Researcher: The target is a DUF5615 family PIN-like protein from Cyanophyceae.

Target sequence: MVWQEVCAEKRFFITLDLDFSDVRRFPPGTHPGILLLRSRNRSRQAVLEILTRVVNEQSLTALKGCLVVADEIQTRIRRPLQNP

Starting nanobody, numbered sequentially along the chain: QVQLVESGGGVVQAGGSLRLSCAASGSIGRIVIDAWYRQAPGNVRRLVAAITVEDGKTNYEDSVRGRFTISRDNAENTVSLQMNSLKPEDTAIYYCNVILELSPPFTFPESWGQGTQVTVSS

A model of the two together, with the target as the first chain:
């Protein structure tokens, strides 16, 4: 499964799959970081605009271990409760 | 799999210039964002500059704005960082990073280079 690969390789995971927003299944601090792109317009261009905004607003390395949910307007960050 | 090779690092006196280059090879698919990060000794790796492939939009860390310029050669999948007016605090290992786009469902894997040392002497 892609998730096991992500954790084994310690790769920051960028996805559109809303299942990864469930903090009970994917607690911040237990994974390398998740950026969930929520776009009402599922076009490639719309998704890439959100991704570009997040990268420009934040260093992805600063988001390690976080759950980040970004849509066309805002970026919301759930951080680990303690330093890993 | 994409392979990234950085070059252009070295030792330079304060006030000098260097140009870093990052060549992408392998399964380079659709690179959508290129970036340069740096890591000084004892510090975390931080974003220096990023460029979006589709529209050429750039972003810079405040401390390098006006001194560094990121650019991309789309035909050769090469990204460069022109570093002018270098200061000792720019001393770090510089890493190339790319974000790729894979087919639906959309996933955006990232890849890193091995790093190139930049040392700015006073």
């Amino acid at each position: 499964m892609v998730w096991q690969e992500v954790c084994a390789e310690k790769r920051f995971f960028i996805t559109l799959d809303l299942d990864f927003s469930d903090v009970r299944r994917f607690p911040p601090g237990t994974h390398p970081g998740i950026l969930l792109l929520r776009s009402r317009n599922r076009s490639r261009q719309a998704v890439l605009e959100i991704l570009t905004r997040v990268v420009n607003e934040q260093s992805l390395t600063a988001l390690k271990g976080c759950l980040v949910v970004a849509d066309e307007i805002q970026t919301r960050i759930r951080r680990p409760l303690q330093n890993p | 799999q994409v392979q990234l090779v950085e070059s252009g690092g070295g030792v330079v006196q304060a006030g000098g210039s260097l140009r870093l280059s990052c060549a992408a090879s392998g399964s380079i698919g659709r690179i959508v964002i290129d970036a340069w990060y740096r890591q000084a000794p004892g510090n975390v790796r931080r974003l220096v500059a990023a460029i979006t492939v589709e529209d050429g939009k750039t972003n810079y860390e405040d401390s390098v704005r006006g001194r560094f310029t990121i650019s991309r050669d789309n035909a050769e999948n090469t990204v460069s960082l022109q570093m002018n007016s270098l200061k000792p605090e720019d001393t770090a290992i510089y890493y190339c990073n790319v974000i790729l786009e894979l087919s639906p469902p959309f996933t955006f894997p990232e890849s890193w280079g091995q790093g190139t040392q930049v040392t700015v002497s006073s």

Modeller: Every structure and outcome here comes from a computed prediction, not from a measurement.

Researcher: What does the first step, P105N in the binder's CDR3, do?

Modeller: The modelled interface improves greatly, and this becomes the reference. Proline has no lasting contact, whereas asparagine rests against target strand residues F13 and T15 and hydrogen bonds to T15. Binder I99 also reaches target I14, while framework contacts with target S59 and T61 disappear. The amide probably helps fasten CDR3 along the strand.

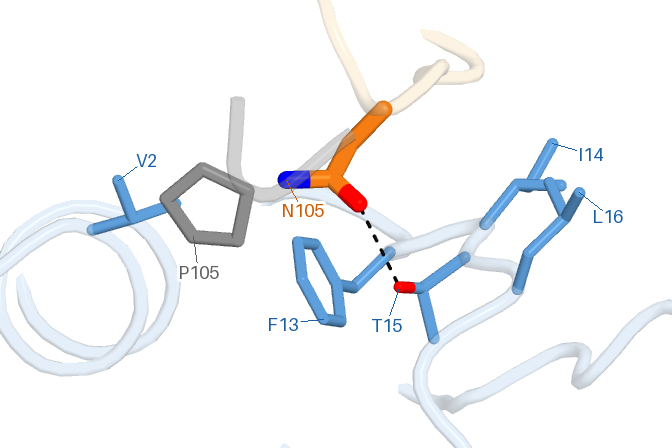
P105N near target F13, I14 and T15, with the old binder laid onto the new pose, the old side chain gray, the new one orange and target residues blue. Each close-up shows one of several predicted models, with close polar atoms joined by dashes; the text follows the consensus of the predictions, so the two can differ.

Researcher: And V32I, in CDR1?

Modeller: Computed binding is essentially unchanged, so valine stays. It sits against target L48, while isoleucine only grazes target R44, L48 and L51. The extra carbon seems to add little useful packing.

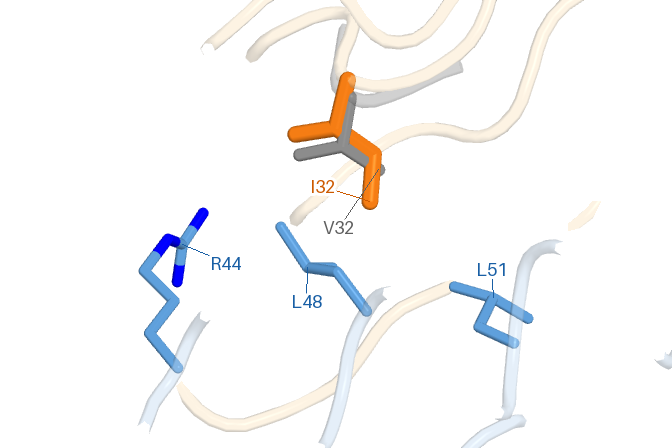
V32I beside target R44, L48 and L51.

Researcher: What happens with N105G?

Modeller: Predicted affinity is lower. Glycine gives up the packing on target F13 and T15 and the hydrogen bond, leaving a faint touch on I14. This suggests that asparagine contributes through its side chain, beyond simply replacing proline.

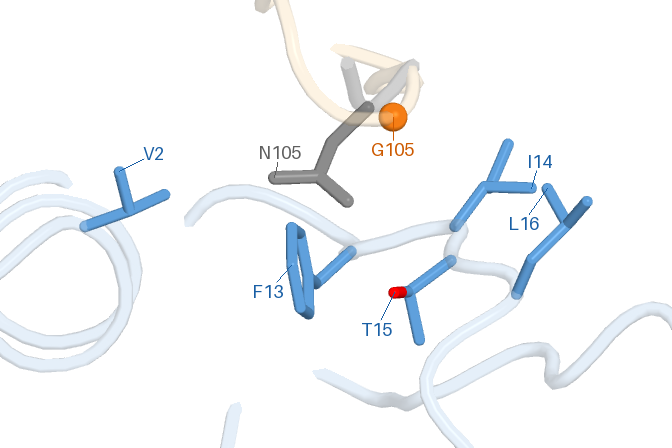
N105G with target F13, I14 and T15.

Researcher: How about E101D/N105T/F106W, all in CDR3?

Modeller: Computed binding goes down sharply. Aspartate keeps the salt bridge to target R44, but threonine contacts target F13 without bonding to T15. Tryptophan retains the backbone bond and packing with target I14, yet trades L48 and L51 for L16 and V47. Either loss could matter, and the edits cannot be separated.

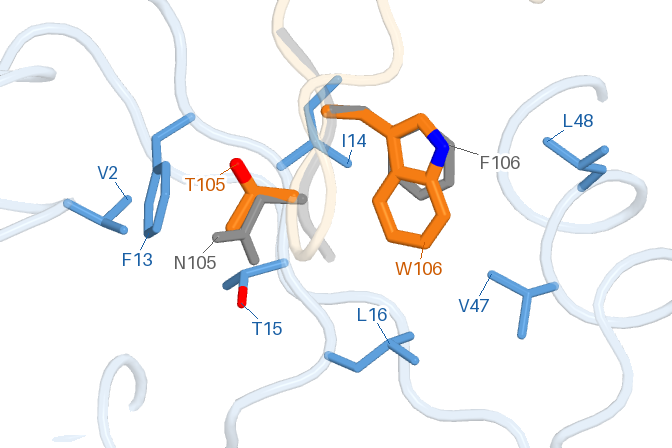
F106W and N105T among target F13, I14, T15, L16 and V47.

Researcher: What does V32P do in CDR1?

Modeller: It is computed to be unfavorable. Proline lies against target L48 just as valine does, so local contacts do not explain this. Farther off, binder T107 and F108 lose contacts with target F12 and gain others, which may reflect an indirect effect on CDR3.

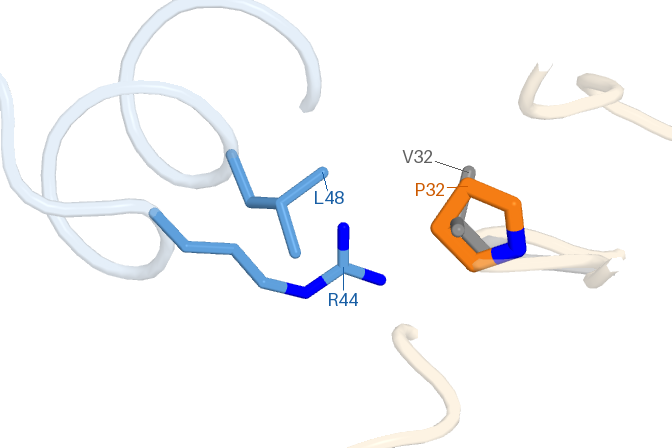
V32P next to target R44 and L48.

Researcher: And R30L/V32L/L102W, across CDR1 and CDR3?

Modeller: The modelled interface deteriorates badly. Binder L30 removes a positive charge near target R44, L32 shifts from target L48 to R44, and W102 reaches target V2, E5 and V6. However, binder F106 loses target L48 and L51. Added peripheral packing may be a poor exchange for that central contact.

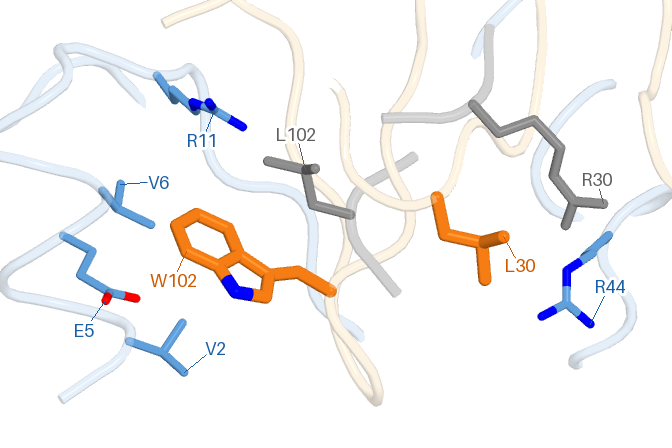
L102W and R30L with target V2, E5, V6 and R44.

Researcher: What comes of I33T/L102F/F108Y?

Modeller: This variant is predicted to bind much more weakly. In CDR1, the smaller, polar threonine loses isoleucine's packing on target L51 and T52. Binder F102 meets target M1, while Y108 keeps target L60 and bonds to the F12 backbone instead of packing there. Reduced hydrophobic contact is a plausible cause, though no edit is isolated.

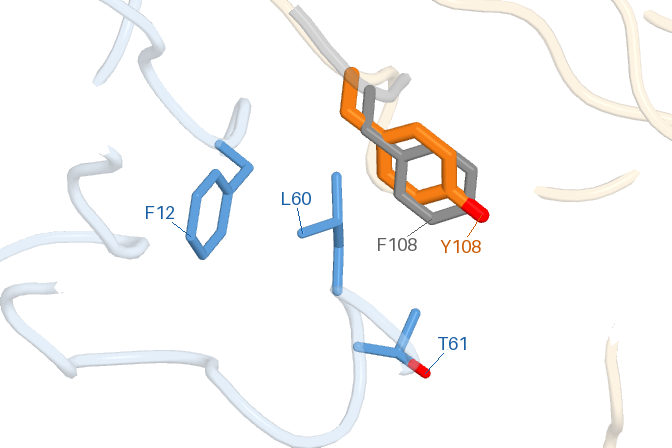
F108Y near target F12, L60 and T61.

Researcher: What about E101Q alone?

Modeller: Computed binding goes down. The salt bridge from CDR3 to target R44 becomes a neutral hydrogen bond. Since glutamine and glutamate are similar in size, the negative charge appears to be what counts.

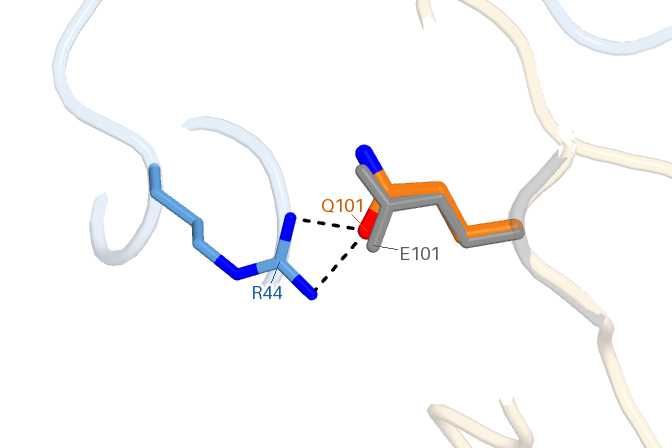
E101Q facing target R44.

Researcher: Farther along CDR3, how does E110L fare?

Modeller: Predicted affinity is higher, and the edit joins P105N in the reference. Glutamate only brushes target F12 and K64, whereas leucine nestles against both and against target P32. Despite the lysine, this patch seems to suit a nonpolar side chain. Binder T107 also moves its hydrogen bond from target F12 to R11, and framework W112 gains one to target T61.

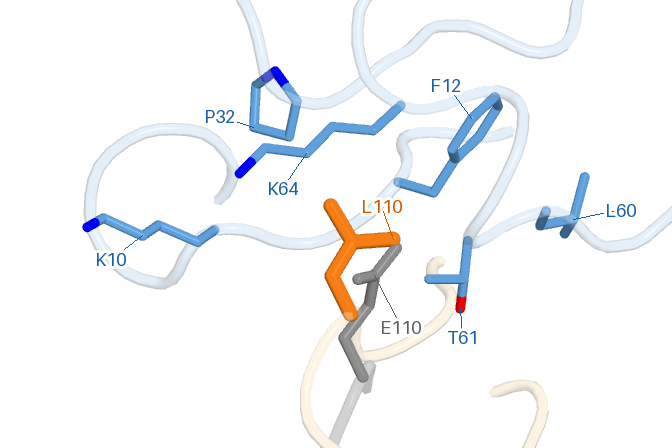
E110L among target F12, P32 and K64.

Researcher: What does reversing a CDR1 charge with R30E do?

Modeller: It is computed to be strongly unfavorable. Binder R30 lies near the like-charged target R44, but glutamate forms no salt bridge or other steady contact. Binder E54 loses packing on target R44 and L48, and I99 loses target I14. The arginine may support the loop arrangement, although the contacts do not show how.

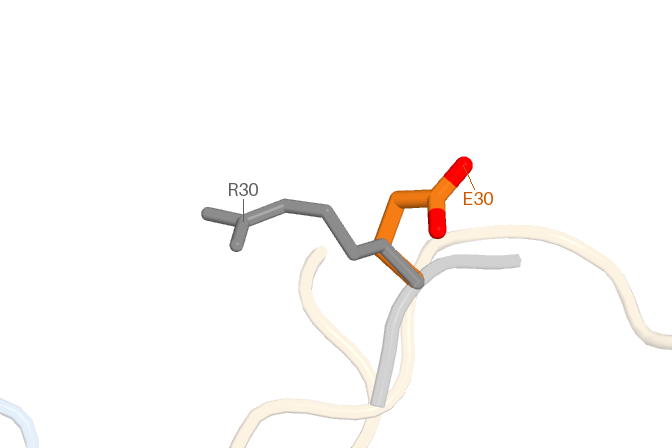
R30E with the old binder laid onto the new pose and no target residue near enough to draw.

Researcher: And N59Q, in CDR2?

Modeller: The modelled interface deteriorates. Asparagine lightly touches target T52 and N56, while the longer glutamine settles on T52. Binder T107 loses its hydrogen bond to target R11, but the local contacts offer no clear explanation.

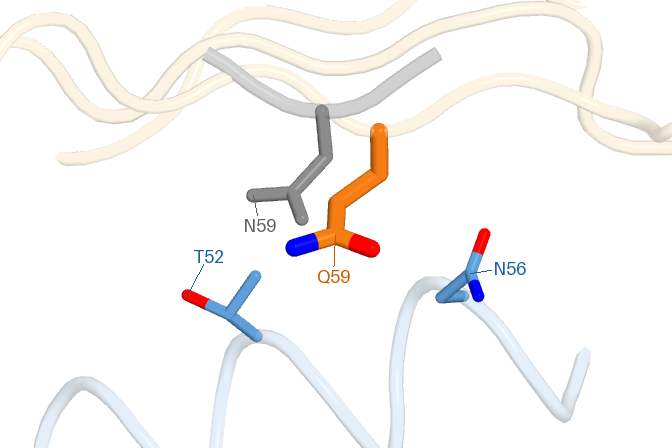
N59Q beside target T52 and N56.

Researcher: How does R30S/V32W/L102I compare with the reference?

Modeller: It is predicted to bind more weakly. Serine has no stable partner, tryptophan spreads across target R44, V47, L48 and L51, and isoleucine meets target V2. Meanwhile, binder I33 moves from target L51 to L48, and E54 loses packing on target R44. The bulky ring may displace its neighbours, though losing binder R30 could also contribute.

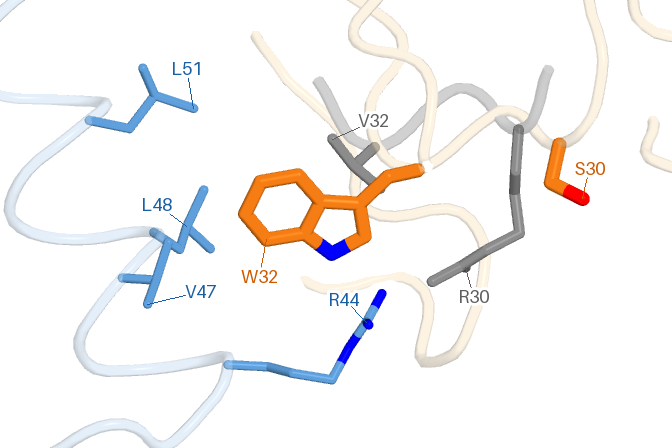
V32W and R30S with target R44, V47, L48 and L51.

Researcher: What about N105H?

Modeller: Predicted affinity holds about level, and the reference keeps asparagine. Histidine also lies against target F13 and hydrogen bonds to T15. Proline, glycine and threonine all lack that bond here, which suggests the position favors a polar group able to reach T15.

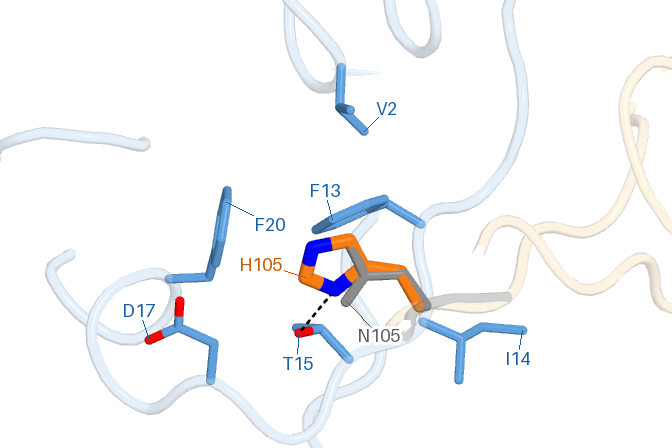
N105H near target F13, I14 and T15.

Researcher: And L100T/L102S/P104G, within CDR3?

Modeller: Computed binding goes up, and all three edits enter the reference. Serine adds a hydrogen bond to the backbone of target M1, where leucine has no steady contact. Position 100 still skims target R11, and 104 remains without a partner. The new bond or a more flexible turn could help, but no single edit can take the credit.

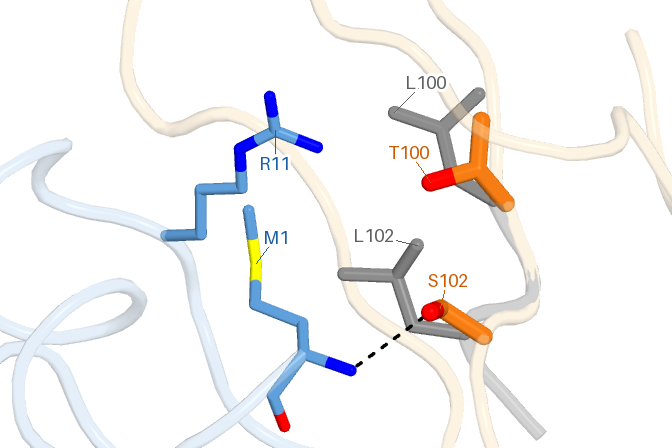
L102S and L100T with target M1 and R11.

Researcher: What follows from E101M/T107I/F108I?

Modeller: Predicted affinity is far lower. The complex has no reliable predicted arrangement, so the new contacts are unknown. In the reference, these CDR3 residues supply the salt bridge to target R44, a hydrogen bond to R11, and contacts with F12 and L60. Replacing a charge, a hydroxyl and a ring together may remove too much support.

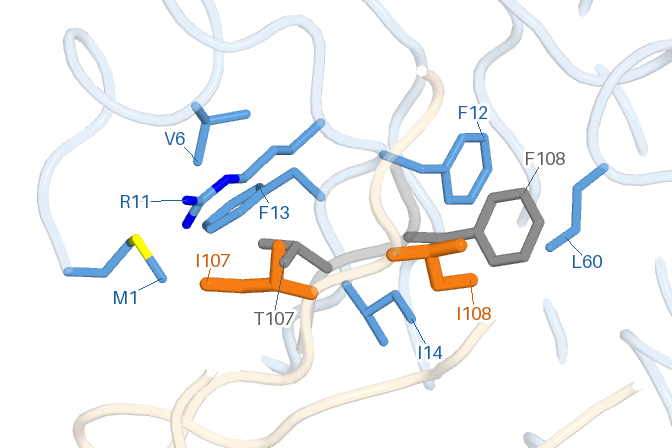
F108I and T107I with target R11, F12 and L60.

Researcher: What does F106I do by itself?

Modeller: The modelled interface deteriorates markedly. Isoleucine keeps the backbone bond and packing with target I14 but loses helix residues V47, L48 and L51. Hydrogen bonds from binder S102 and N105 also vanish. Phenylalanine apparently has the reach to span strand and helix, which the shorter, branched side chain lacks.

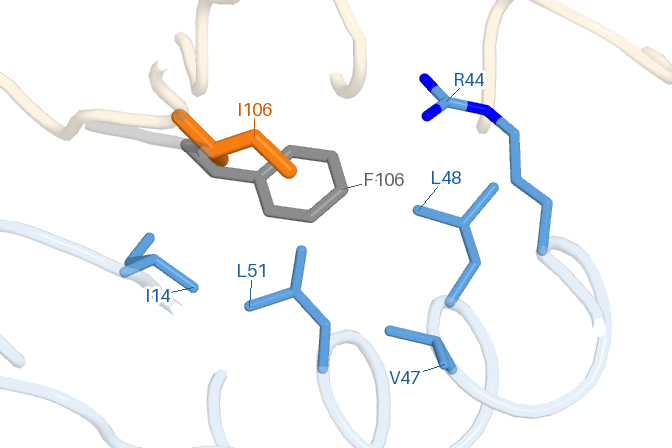
F106I among target I14, V47, L48 and L51.

Researcher: How about E54D/T100D/S102I, across CDR2 and CDR3?

Modeller: Computed binding stays much the same, and the reference stands. Binder D54 keeps the salt bridge to target R44 with less packing, D100 gains one to target R11, and I102 forfeits the bond to target M1. The gains and losses may cancel.

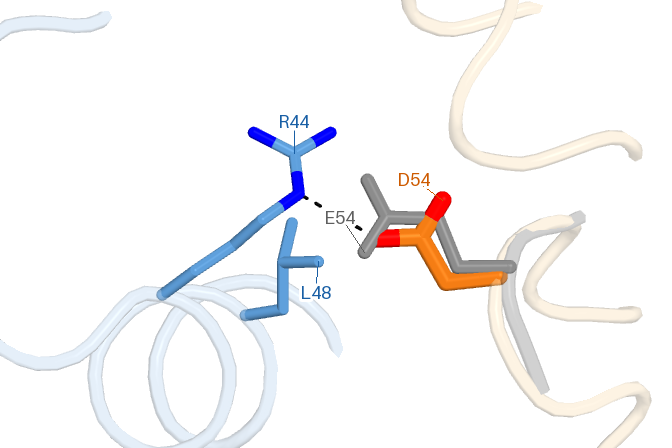
E54D beside target R44 and L48.

Researcher: And the binder edits I28Q/T52Q/P109I, one in each CDR?

Modeller: Together they are computed to be highly unfavorable. Position 28 still hardly touches target R11, while binder Q52 packs more closely on target T52, and I109 on target R11 and F13. But the pose shifts, and binder S27, S102 and N105 lose contacts with target R11, M1 and F13, respectively. Proline may hold CDR3 in register, though this step cannot single it out.

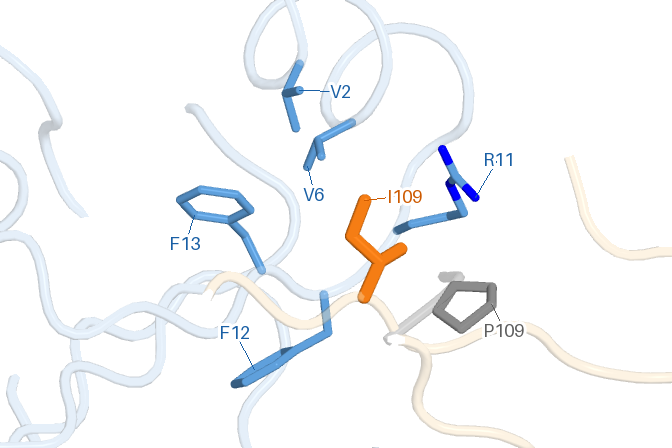
P109I near target R11, F12 and F13, with the old binder laid onto the new pose.

Researcher: Which design comes out best overall?

Modeller: The one carrying L100T/L102S/P104G/N105/L110, that is, P105N and E110L followed by the three CDR3 edits. It is predicted to bind far more tightly than the start, with a confidently modelled interface.

Its sequence: QVQLVESGGGVVQAGGSLRLSCAASGSIGRIVIDAWYRQAPGNVRRLVAAITVEDGKTNYEDSVRGRFTISRDNAENTVSLQMNSLKPEDTAIYYCNVITESSGNFTFPLSWGQGTQVTVSS

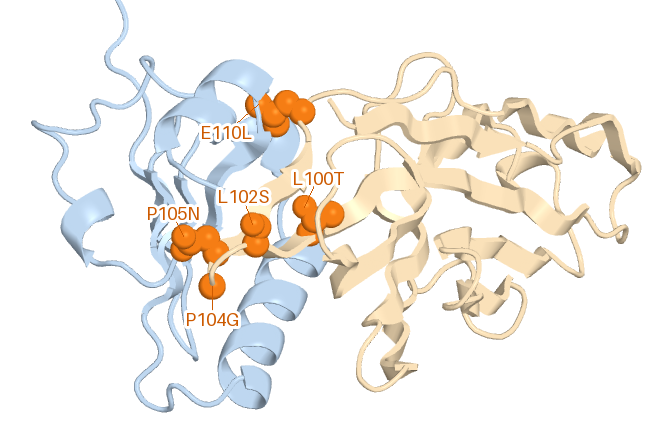
The whole final complex, with the target pale blue, the binder pale orange and side chains that differ from the start as orange spheres.

Researcher: So what does this target want from a binder?

Modeller: The predictions favor a CDR3 running along the target's strand, with backbone bonds from binder 106, 108 and 110 to target I14, F12 and K10. Phenylalanine at 106 bridges to the hydrophobic helix face, supported by binder I33 and I99 on target L51. Position 105 does best with asparagine or histidine bonding to target T15, 110 with leucine against target F12 and P32, and 101 with a negative charge for target R44, which binder E54 also pairs with. Binder T100, S102 and G104 are favored as a set.

The predictions argue against shortening binder F106, neutralizing E101, stripping the side chain from 105, lengthening N59, or placing proline at 32 or glutamate at 30. Extra bulk is also disfavored when its new contacts come at the cost of existing ones on the strand and helix.